# Edits to a Nanobody Against an Aspartyl Protease

The target is an aspartyl protease from an unclassified Acidobacteriota bacterium, and the binder is a nanobody; residues are numbered sequentially along each chain.

Target sequence, possibly one domain of the protein: MKAGVPAMGMFEVKVKLASLTAPGRTEEVSLLVDTGATLSWIPREVLQKLGVTALSRLPFSLADGRRLERDVTAVLVTFDGRKAPVEVAFGEPGEEAVLGATALEGLGFMVEPVAKKLIPRDLLAL

Starting nanobody sequence: QVQLVETGGGLVQAGGSLRLSCAASGRTFSLRIMAWFRQAPGTEREFVALISIQGRTLYADSVKGRFVISRDNDKNMAYLQMNSLKSEDTAIYYCGAAVVRRSSGRIHLSNYFYWGQGTQVTVSS

This is the structural model for those sequences.
Amino acid sequence: MKAGVPAMGMFEVKVKLASLTAPGRTEEVSLLVDTGATLSWIPREVLQKLGVTALSRLPFSLADGRRLERDVTAVLVTFDGRKAPVEVAFGEPGEEAVLGATALEGLGFMVEPVAKKLIPRDLLAL
Amino acid sequence: QVQLVETGGGLVQAGGSLRLSCAASGRTFSLRIMAWFRQAPGTEREFVALISIQGRTLYADSVKGRFVISRDNDKNMAYLQMNSLKSEDTAIYYCGAAVVRRSSGRIHLSNYFYWGQGTQVTVSS
């Protein structure tokens, strides 16, 4: 989805990111919820402010078939009282900042696209 | 599906040492990151140490210089050598892993959601 005009069911959430080694170092960031992205993509400048460094470099295939490599690291993500360590990719300028599938799984949320919000998985069992 | 099993916990006097092991098993996978977290009663689970598949390590400030994480990629094992133990290190220690599933040369990532059941470490004075 190109940035700038949200479709039905698209929405952003504000999350808190923290350094694993210094969890008092935190940054808030708005991320587009994207279950089609395996990893969350976090703006490089946000990760730099946290003082985190890359742990690995991975190849990715974009939706248009292009291939690229990106640095990957791990951070703590907090949303709505739930916290989890997740792997994230360093996003470059012009790339969408997204909350991906592995972060949603780690936090225990599902997407409710009509209400444009995240729902705890345990509540959906009702 | 990946299963993680921690071993090596127990009771130890302050100043002593323990070595924790984490064994990963399951269907076709590679472990990108292996990590140790811990949780004391009435607290949130907190980060202890991690090691990437390339051998890069990170440590919580509270354990740096005392704990050493290592891994054996061929055996899908991670180890946490805990030295100079303090009463504050008393907790359940959990192994966590970020897993890459390999399928036809493609890589599928997962989060740290794969956790072991934990092993108790108790440090007495």

Every structure and binding effect described here was computed, not observed in an experiment.

## Step 1: Arg32 to Leu

Affinity after Arg32 to Leu was predicted to stand far below that of the parent, meaning the best design so far, here the starting nanobody. Arg32 sits in CDR1, where it formed a salt bridge with target Glu87, hydrogen bonded to Ser56 and rested against Leu58. The Leu32 variant gave no trustworthy pose, so its own contacts are unknown. A likely reason for the drop is that leucine has no charge to pair with Glu87. Arg32 stayed.

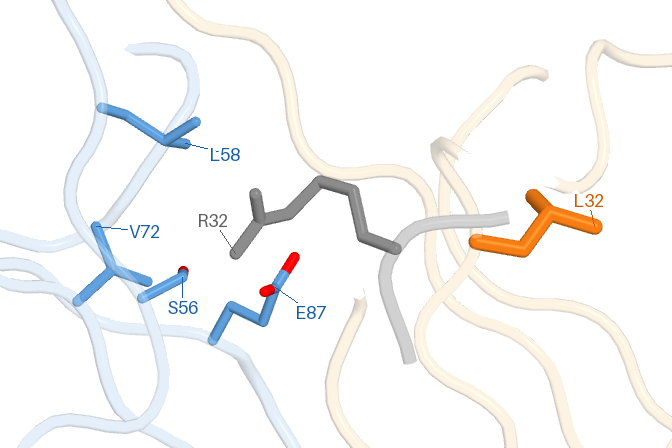
Arg32 to Leu laid onto the parent's pose, with the old side chain in gray, the new one in orange and target residues Ser56, Leu58, Val72 and Glu87 in blue. These views use one predicted model apiece and draw its polar contacts as dashes; some don't hold up in repeat predictions, and the text doesn't count them.

## Step 2: Ile53 to Asp

Engagement of the target by the Ile53 to Asp variant was predicted to intensify greatly. Residue 53 is in CDR2. Ile53 had no lasting contact with the target, and Asp53 made only a light one, with Ser56. Aspartate may suit a polar neighbor such as serine better than a greasy isoleucine does, but so slight a contact hardly accounts for so large a gain. Asp53 was carried forward into the new parent.

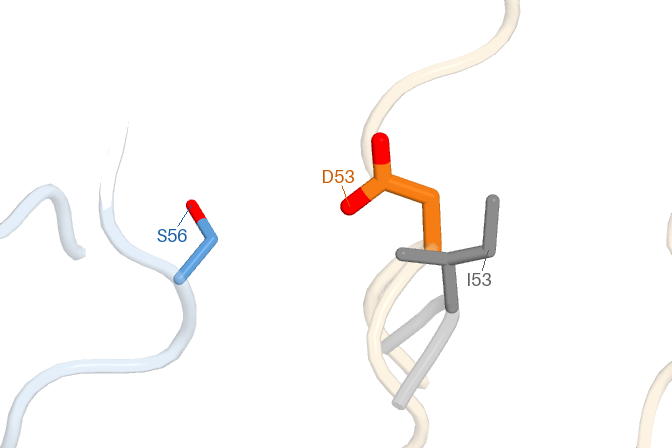
Ile53 to Asp, shown with target residue Ser56.

## Step 3: Gln54 to Tyr and Val100 to Gln

Change: Gln54 to Tyr in CDR2, with Val100 to Gln in CDR3. Effect on the binder's hold on the target: predicted to be far looser. Gln54 had packed against Ser56 and hydrogen bonded to the backbone of target Arg57; Tyr54 kept the first contact and lost the second. Val100 had no steady partner, and Gln100 only brushed Leu58.

The whole pose also moved. Asp53 gained a hydrogen bond to Ser56 and Arg56 gained one to Thr53, while Arg32 lost its packing against Glu87. The bulkier tyrosine may have helped force the shift, but the two changes were never separated. Neither was kept.

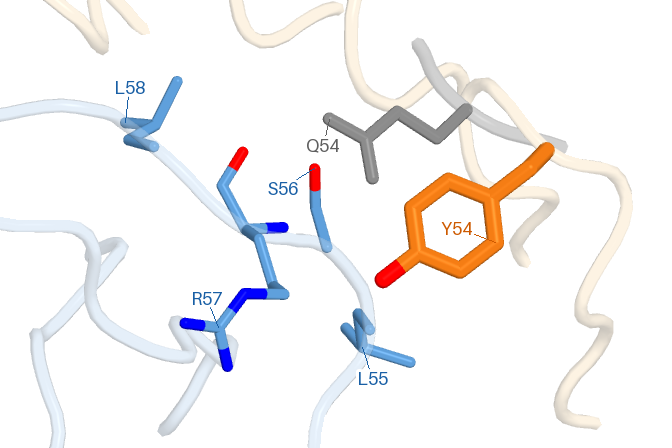
Gln54 to Tyr, shown with target residues Leu55, Ser56, Arg57 and Leu58.

## Step 4: Asn111 to Ser and Tyr112 to Ala

Affinity after Asn111 to Ser and Tyr112 to Ala, both in CDR3, was predicted to stand above that of the parent. Asn111 had lightly touched Glu105, and Ser111 lightly touched both Thr102 and Glu105. Tyr112 had packed against Thr102 and Glu105, whereas Ala112 had only faint contacts with Pro85, Thr102 and Gly106.

On balance the visible contacts shrank, so they do not explain the gain, and nothing here shows which change mattered. Ser111 and Ala112 both entered the new parent.

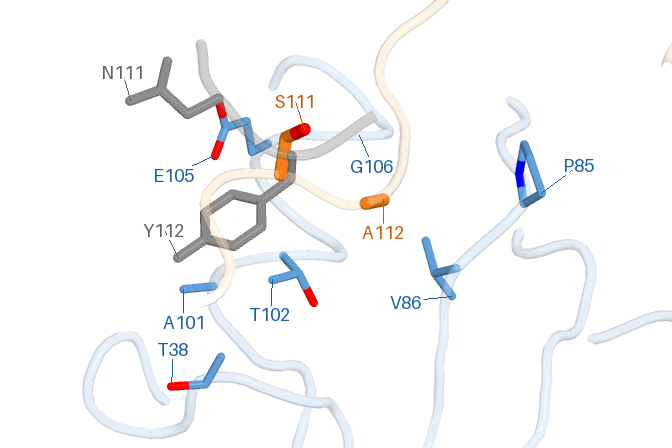
Asn111 to Ser and Tyr112 to Ala, shown with target residues Thr38, Pro85, Val86, Ala101, Thr102, Glu105 and Gly106.

## Step 5: Ala98 to Trp and Leu109 to Tyr

Engagement of the target by the variant with Ala98 to Trp and Leu109 to Tyr, again in CDR3, was predicted to persist about unchanged. Ala98 had packed against Glu87 alone; Trp98 also reached Ala74, Pro85 and Val86. Leu109 had lightly touched Thr38, and Tyr109 hydrogen bonded to that residue through its backbone. The contacts grew without a predicted benefit, and they do not say why. The parent kept Ala98 and Leu109.

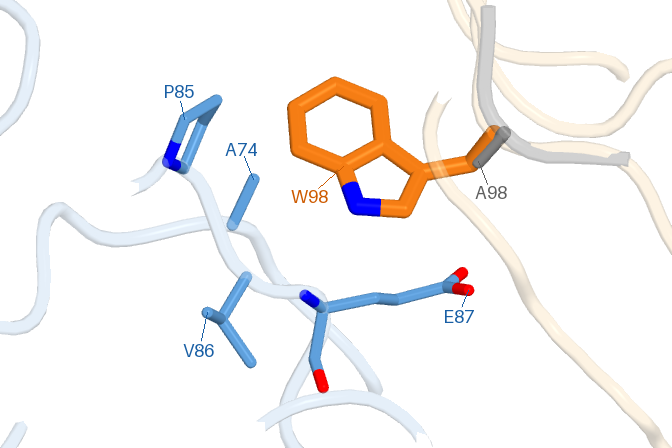
Ala98 to Trp, shown with target residues Ala74, Pro85, Val86 and Glu87.

## Step 6: Ile33 to Tyr, Ala98 to Trp, Ser103 to Asn and Ala112 to Tyr

Change: Ile33 to Tyr in CDR1, with Ala98 to Trp, Ser103 to Asn and Ala112 to Tyr in CDR3. Effect on the binder's hold on the target: predicted to be tighter. Ile33 had packed against Glu87. Tyr33 kept that contact, added a hydrogen bond to the same residue, and packed against Leu55, Ser56 and Ala74. Trp98 extended Ala98's contact with Glu87 to Ala74 and Pro85. Tyr112 restored the packing against Thr102 and Glu105, while residue 103 had no steady target contact before or after.

Elsewhere, Arg101 gained a salt bridge with Glu105, Leu109 packed against Pro59 and Ser110 against Thr38. Ser52 lost its contacts with Leu55, and Gln54 its contact with Ser56. Tyrosine, being both aromatic and polar, plausibly suits the mixed surface around residue 33, but the gain belongs to the set of four. All four were carried forward.

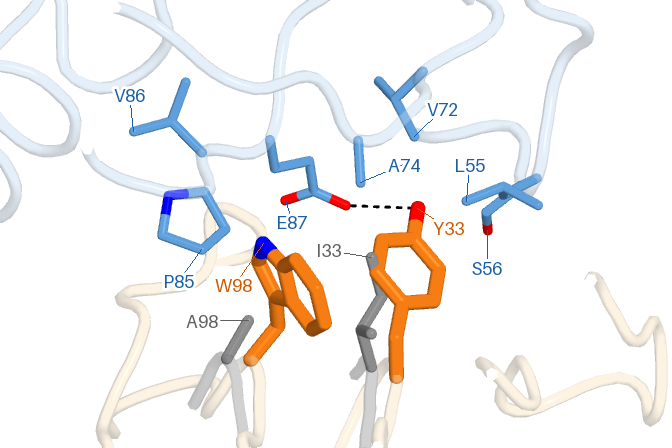
Ile33 to Tyr and Ala98 to Trp, shown with target residues Leu55, Ser56, Val72, Ala74, Pro85, Val86 and Glu87.

## Step 7: Val99 to Ile

Affinity after Val99 to Ile was predicted to stand about level with that of the parent. This CDR3 residue had no steady contact with the target in either form. The swap also exchanged one greasy side chain for a slightly larger one, so a small effect is unsurprising. Val99 stayed.

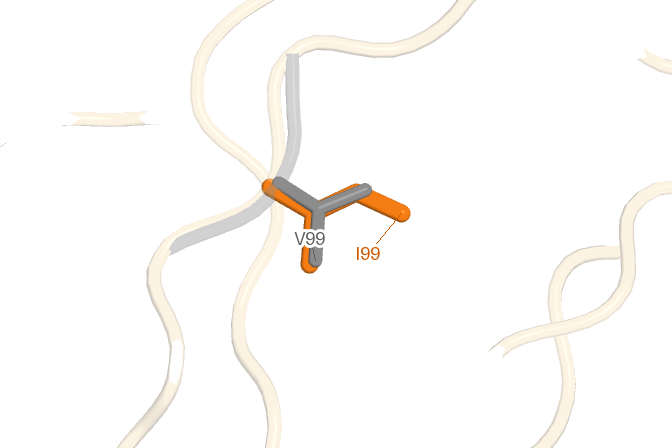
Val99 to Ile, with no target residue close enough to be drawn.

## Step 8: Leu50 to Val, Trp98 to Phe, Leu109 to Tyr and Phe113 to Ser

Engagement of the target by the variant with Leu50 to Val in CDR2, and Trp98 to Phe, Leu109 to Tyr and Phe113 to Ser in CDR3, was predicted to wane sharply. Val50 still packed against Leu55, as Leu50 had. Phe98 kept Pro85 but lost Ala74 and Glu87, Tyr109 lost Pro59, and Ser113 only grazed the Pro85 that Phe113 had packed against.

Arg32 gained a hydrogen bond to Ser56, and Ser52 regained its contacts with Leu55. Against that, Arg32 no longer packed against Glu87, Tyr33 lost its packing on Ser56, and the salt bridge from Arg101 to Glu105 disappeared. Lost greasy and aromatic surface probably contributed, though no single change can be blamed. None was kept.

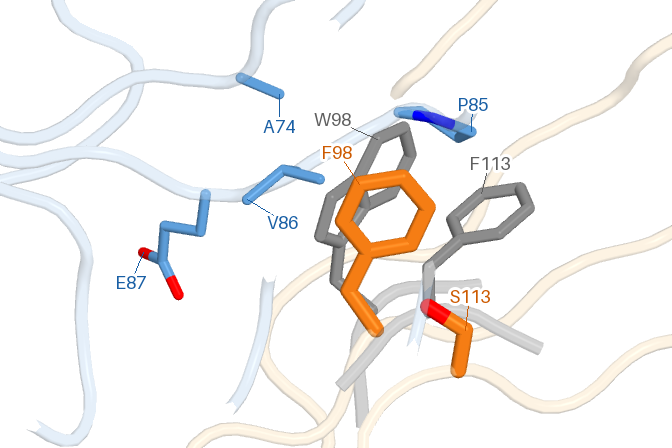
Trp98 to Phe and Phe113 to Ser, shown with target residues Ala74, Pro85, Val86 and Glu87.

## Step 9: Arg101 to Tyr

Change: Arg101 to Tyr, in CDR3. Effect on the binder's hold on the target: predicted to be neither tighter nor looser, or nearly so. Arg101 had formed a salt bridge with Glu105; Tyr101 had no steady target contact. The lost charge pair apparently contributed little on balance. Arg101 stayed in the parent.

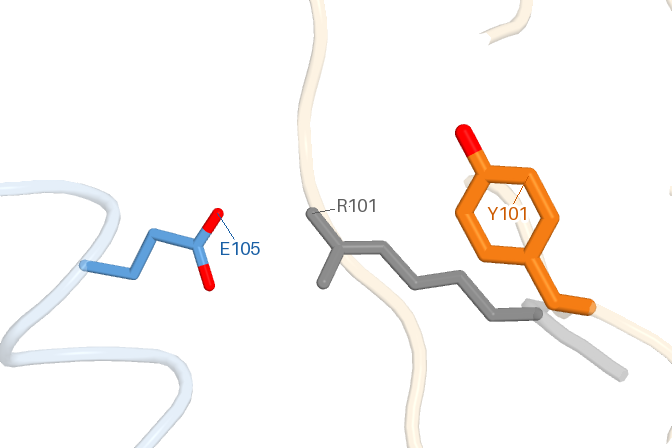
Arg101 to Tyr, shown with target residue Glu105.

## Step 10: Arg102 to Ile

Affinity after Arg102 to Ile was predicted to stand about level with that of the parent. Neither side chain at this CDR3 position held a steady contact with the target, so trading charge for grease probably had little to disturb at the interface. Arg102 stayed.

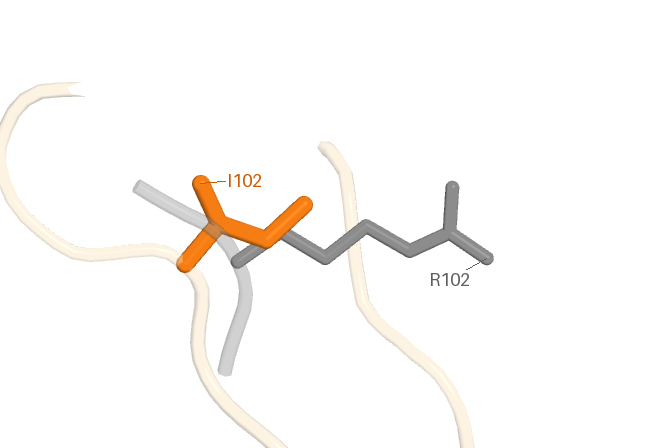
Arg102 to Ile, with no target residue close enough to be drawn.

## Step 11: Arg56 to Lys and Arg102 to Ile

Engagement of the target by the variant with Arg56 to Lys in CDR2 and Arg102 to Ile in CDR3 was predicted to persist about unchanged. Arg56 had hydrogen bonded to Thr53. Lys56 kept that bond, added one to the backbone of Ala54 and packed against Leu55, while residue 102 again had no steady contact. Lysine keeps arginine's positive charge, which may be why the swap was tolerated. Both arginines stayed.

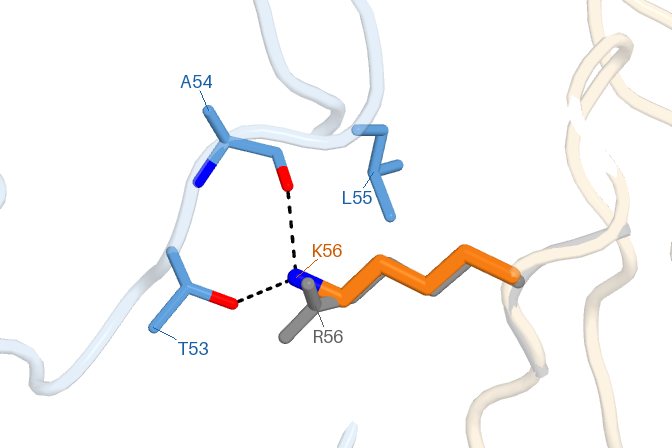
Arg56 to Lys, shown with target residues Thr53, Ala54 and Leu55.

## Step 12: Leu50 to Tyr

Change: Leu50 to Tyr, in CDR2. Effect on the binder's hold on the target: predicted to be far looser. Both side chains packed against Leu55. Nearby, Tyr33 gained a hydrogen bond to Ser56 but lost its packing against Ala74. Tyrosine is larger and more polar than leucine, and may fit poorly beside the greasy Leu55, though the contacts alone do not account for so large a drop. Leu50 stayed.

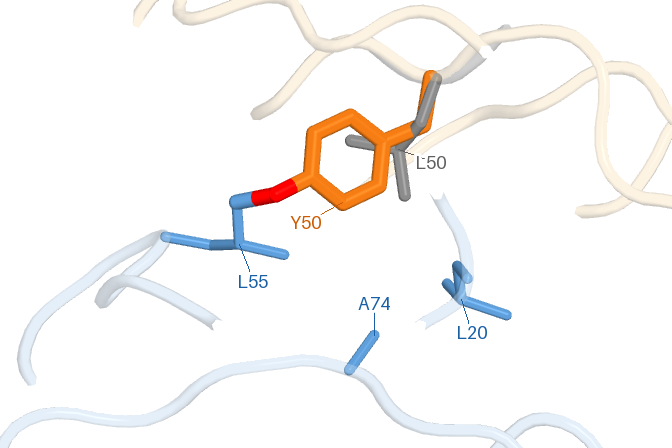
Leu50 to Tyr, shown with target residues Leu20, Leu55 and Ala74.

## Step 13: Thr28 to Asp and Leu31 to Ile

Affinity after Thr28 to Asp and Leu31 to Ile, both in CDR1, was predicted to stand about level with that of the parent. None of the four side chains, old or new, had a steady contact with the target, which probably explains the small effect. The parent kept Thr28 and Leu31.

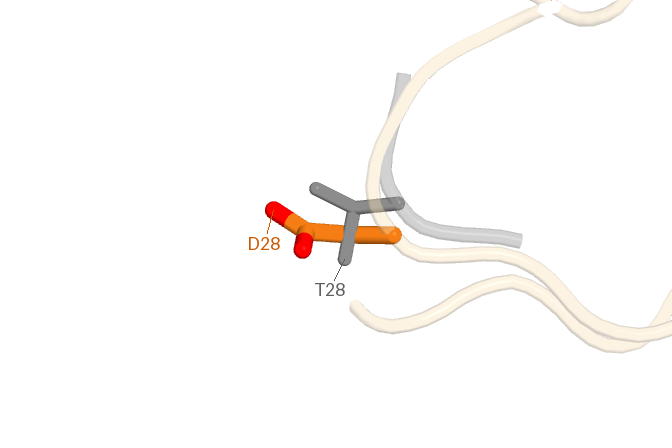
Thr28 to Asp, with no target residue close enough to be drawn.

## Step 14: Tyr112 to Trp

Engagement of the target by the Tyr112 to Trp variant was predicted to persist about unchanged. Tyr112, in CDR3, had packed against Thr102 and Glu105; Trp112 kept both and added Thr38. One large aromatic replaced another, which may be why little changed. Tyr112 stayed.

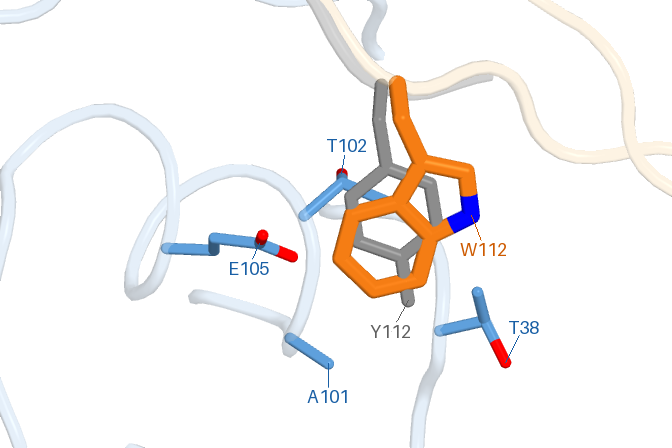
Tyr112 to Trp, shown with target residues Thr38, Ala101, Thr102 and Glu105.

## Step 15: Arg32 to Phe, Leu58 to Tyr, Tyr59 to Gln and Tyr112 to Arg

Change: Arg32 to Phe in CDR1, Leu58 to Tyr and Tyr59 to Gln in CDR2, and Tyr112 to Arg in CDR3. Effect on the binder's hold on the target: predicted to be far looser. Phe32 had no steady target contact, losing Arg32's salt bridge with Glu87 and its packing on Leu58. Tyr58 gained much: it packed against Leu20, Thr21, Thr53 and Leu55, and hydrogen bonded to Thr73 and the backbone of Thr53. Gln59 touched Thr21 as lightly as Tyr59 had, and Arg112 kept only a faint contact with Glu105.

The pose shifted too. Tyr33 gained a hydrogen bond to Ser56 and Ser52 regained its contacts with Leu55, but Tyr33 lost Ala74, Arg101 lost Glu105 and Leu109 lost Pro59. Losing the charge at position 32 is a plausible contributor, though the four changes were not separated. None was kept.

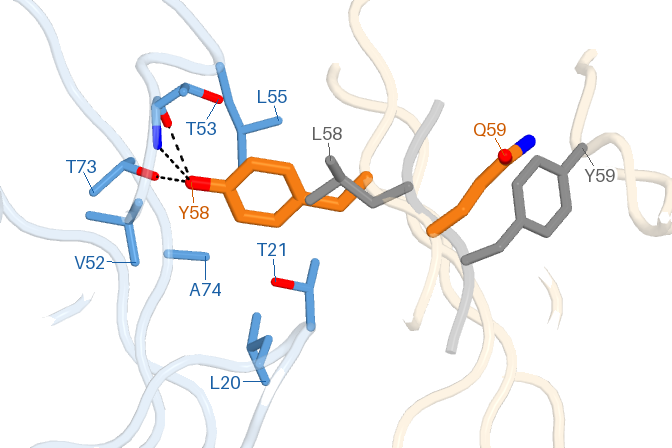
Leu58 to Tyr and Tyr59 to Gln, shown with target residues Leu20, Thr21, Val52, Thr53, Leu55, Thr73 and Ala74.

## The best design

The best design was the parent established in step 6, predicted to bind far better than the starting nanobody. It differs from the start by Ile33 to Tyr, Ile53 to Asp, Ala98 to Trp, Ser103 to Asn and Asn111 to Ser; residue 112 ended as the original tyrosine.

Final nanobody sequence: QVQLVETGGGLVQAGGSLRLSCAASGRTFSLRYMAWFRQAPGTEREFVALISDQGRTLYADSVKGRFVISRDNDKNMAYLQMNSLKSEDTAIYYCGAWVVRRNSGRIHLSSYFYWGQGTQVTVSS

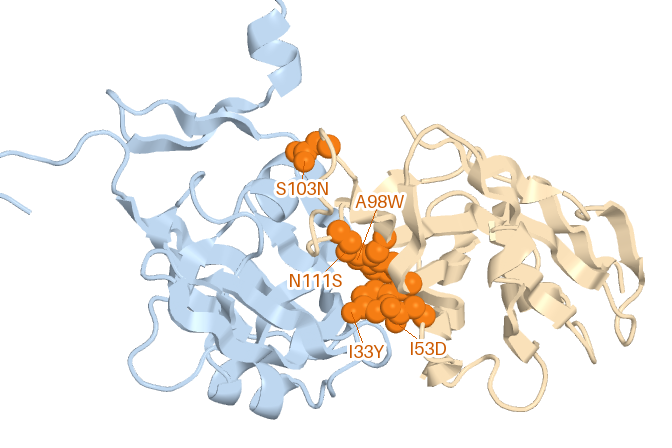
The whole final complex, with the target in pale blue, the binder in pale orange and the side chains that differ from the start as orange spheres.

## What this target wants from a binder

The predictions favor a positive charge at position 32, facing target Glu87. Leu32 alone was far worse, and Phe32 was part of a far worse set. Position 50 favors leucine against target Leu55: tyrosine alone was far worse, and valine appeared in another losing combination. Contact with Leu55 is therefore not enough; the side chain making it matters.

Asp53 has the clearest support of any change, since it was tested alone, although its contacts leave the size of the gain unexplained. Tyr33 and Trp98 offer broad aromatic contacts around Ala74 and Glu87, and both belong to the best design. Their separate value is unproven, and Trp98 brought no predicted gain when paired with Tyr109.

Position 112 accepted tyrosine or tryptophan about equally, and alanine appeared in one improved pair, so an aromatic there looks suitable rather than essential. At position 56, lysine did about as well as arginine, which suggests that a positive side chain is enough. Phe113 against Pro85 is worth keeping, with the caution that its loss was tested only among other changes.

Positions 99 and 102, which lack steady target contacts, tolerated substitution, as did 28 and 31 when changed together. Position 101 did so even at the cost of a salt bridge. What the predictions advise against is removing the charge at 32, replacing Leu50, or judging a variant by its number of contacts: several variants gained contacts and were still predicted to bind no better, or far worse.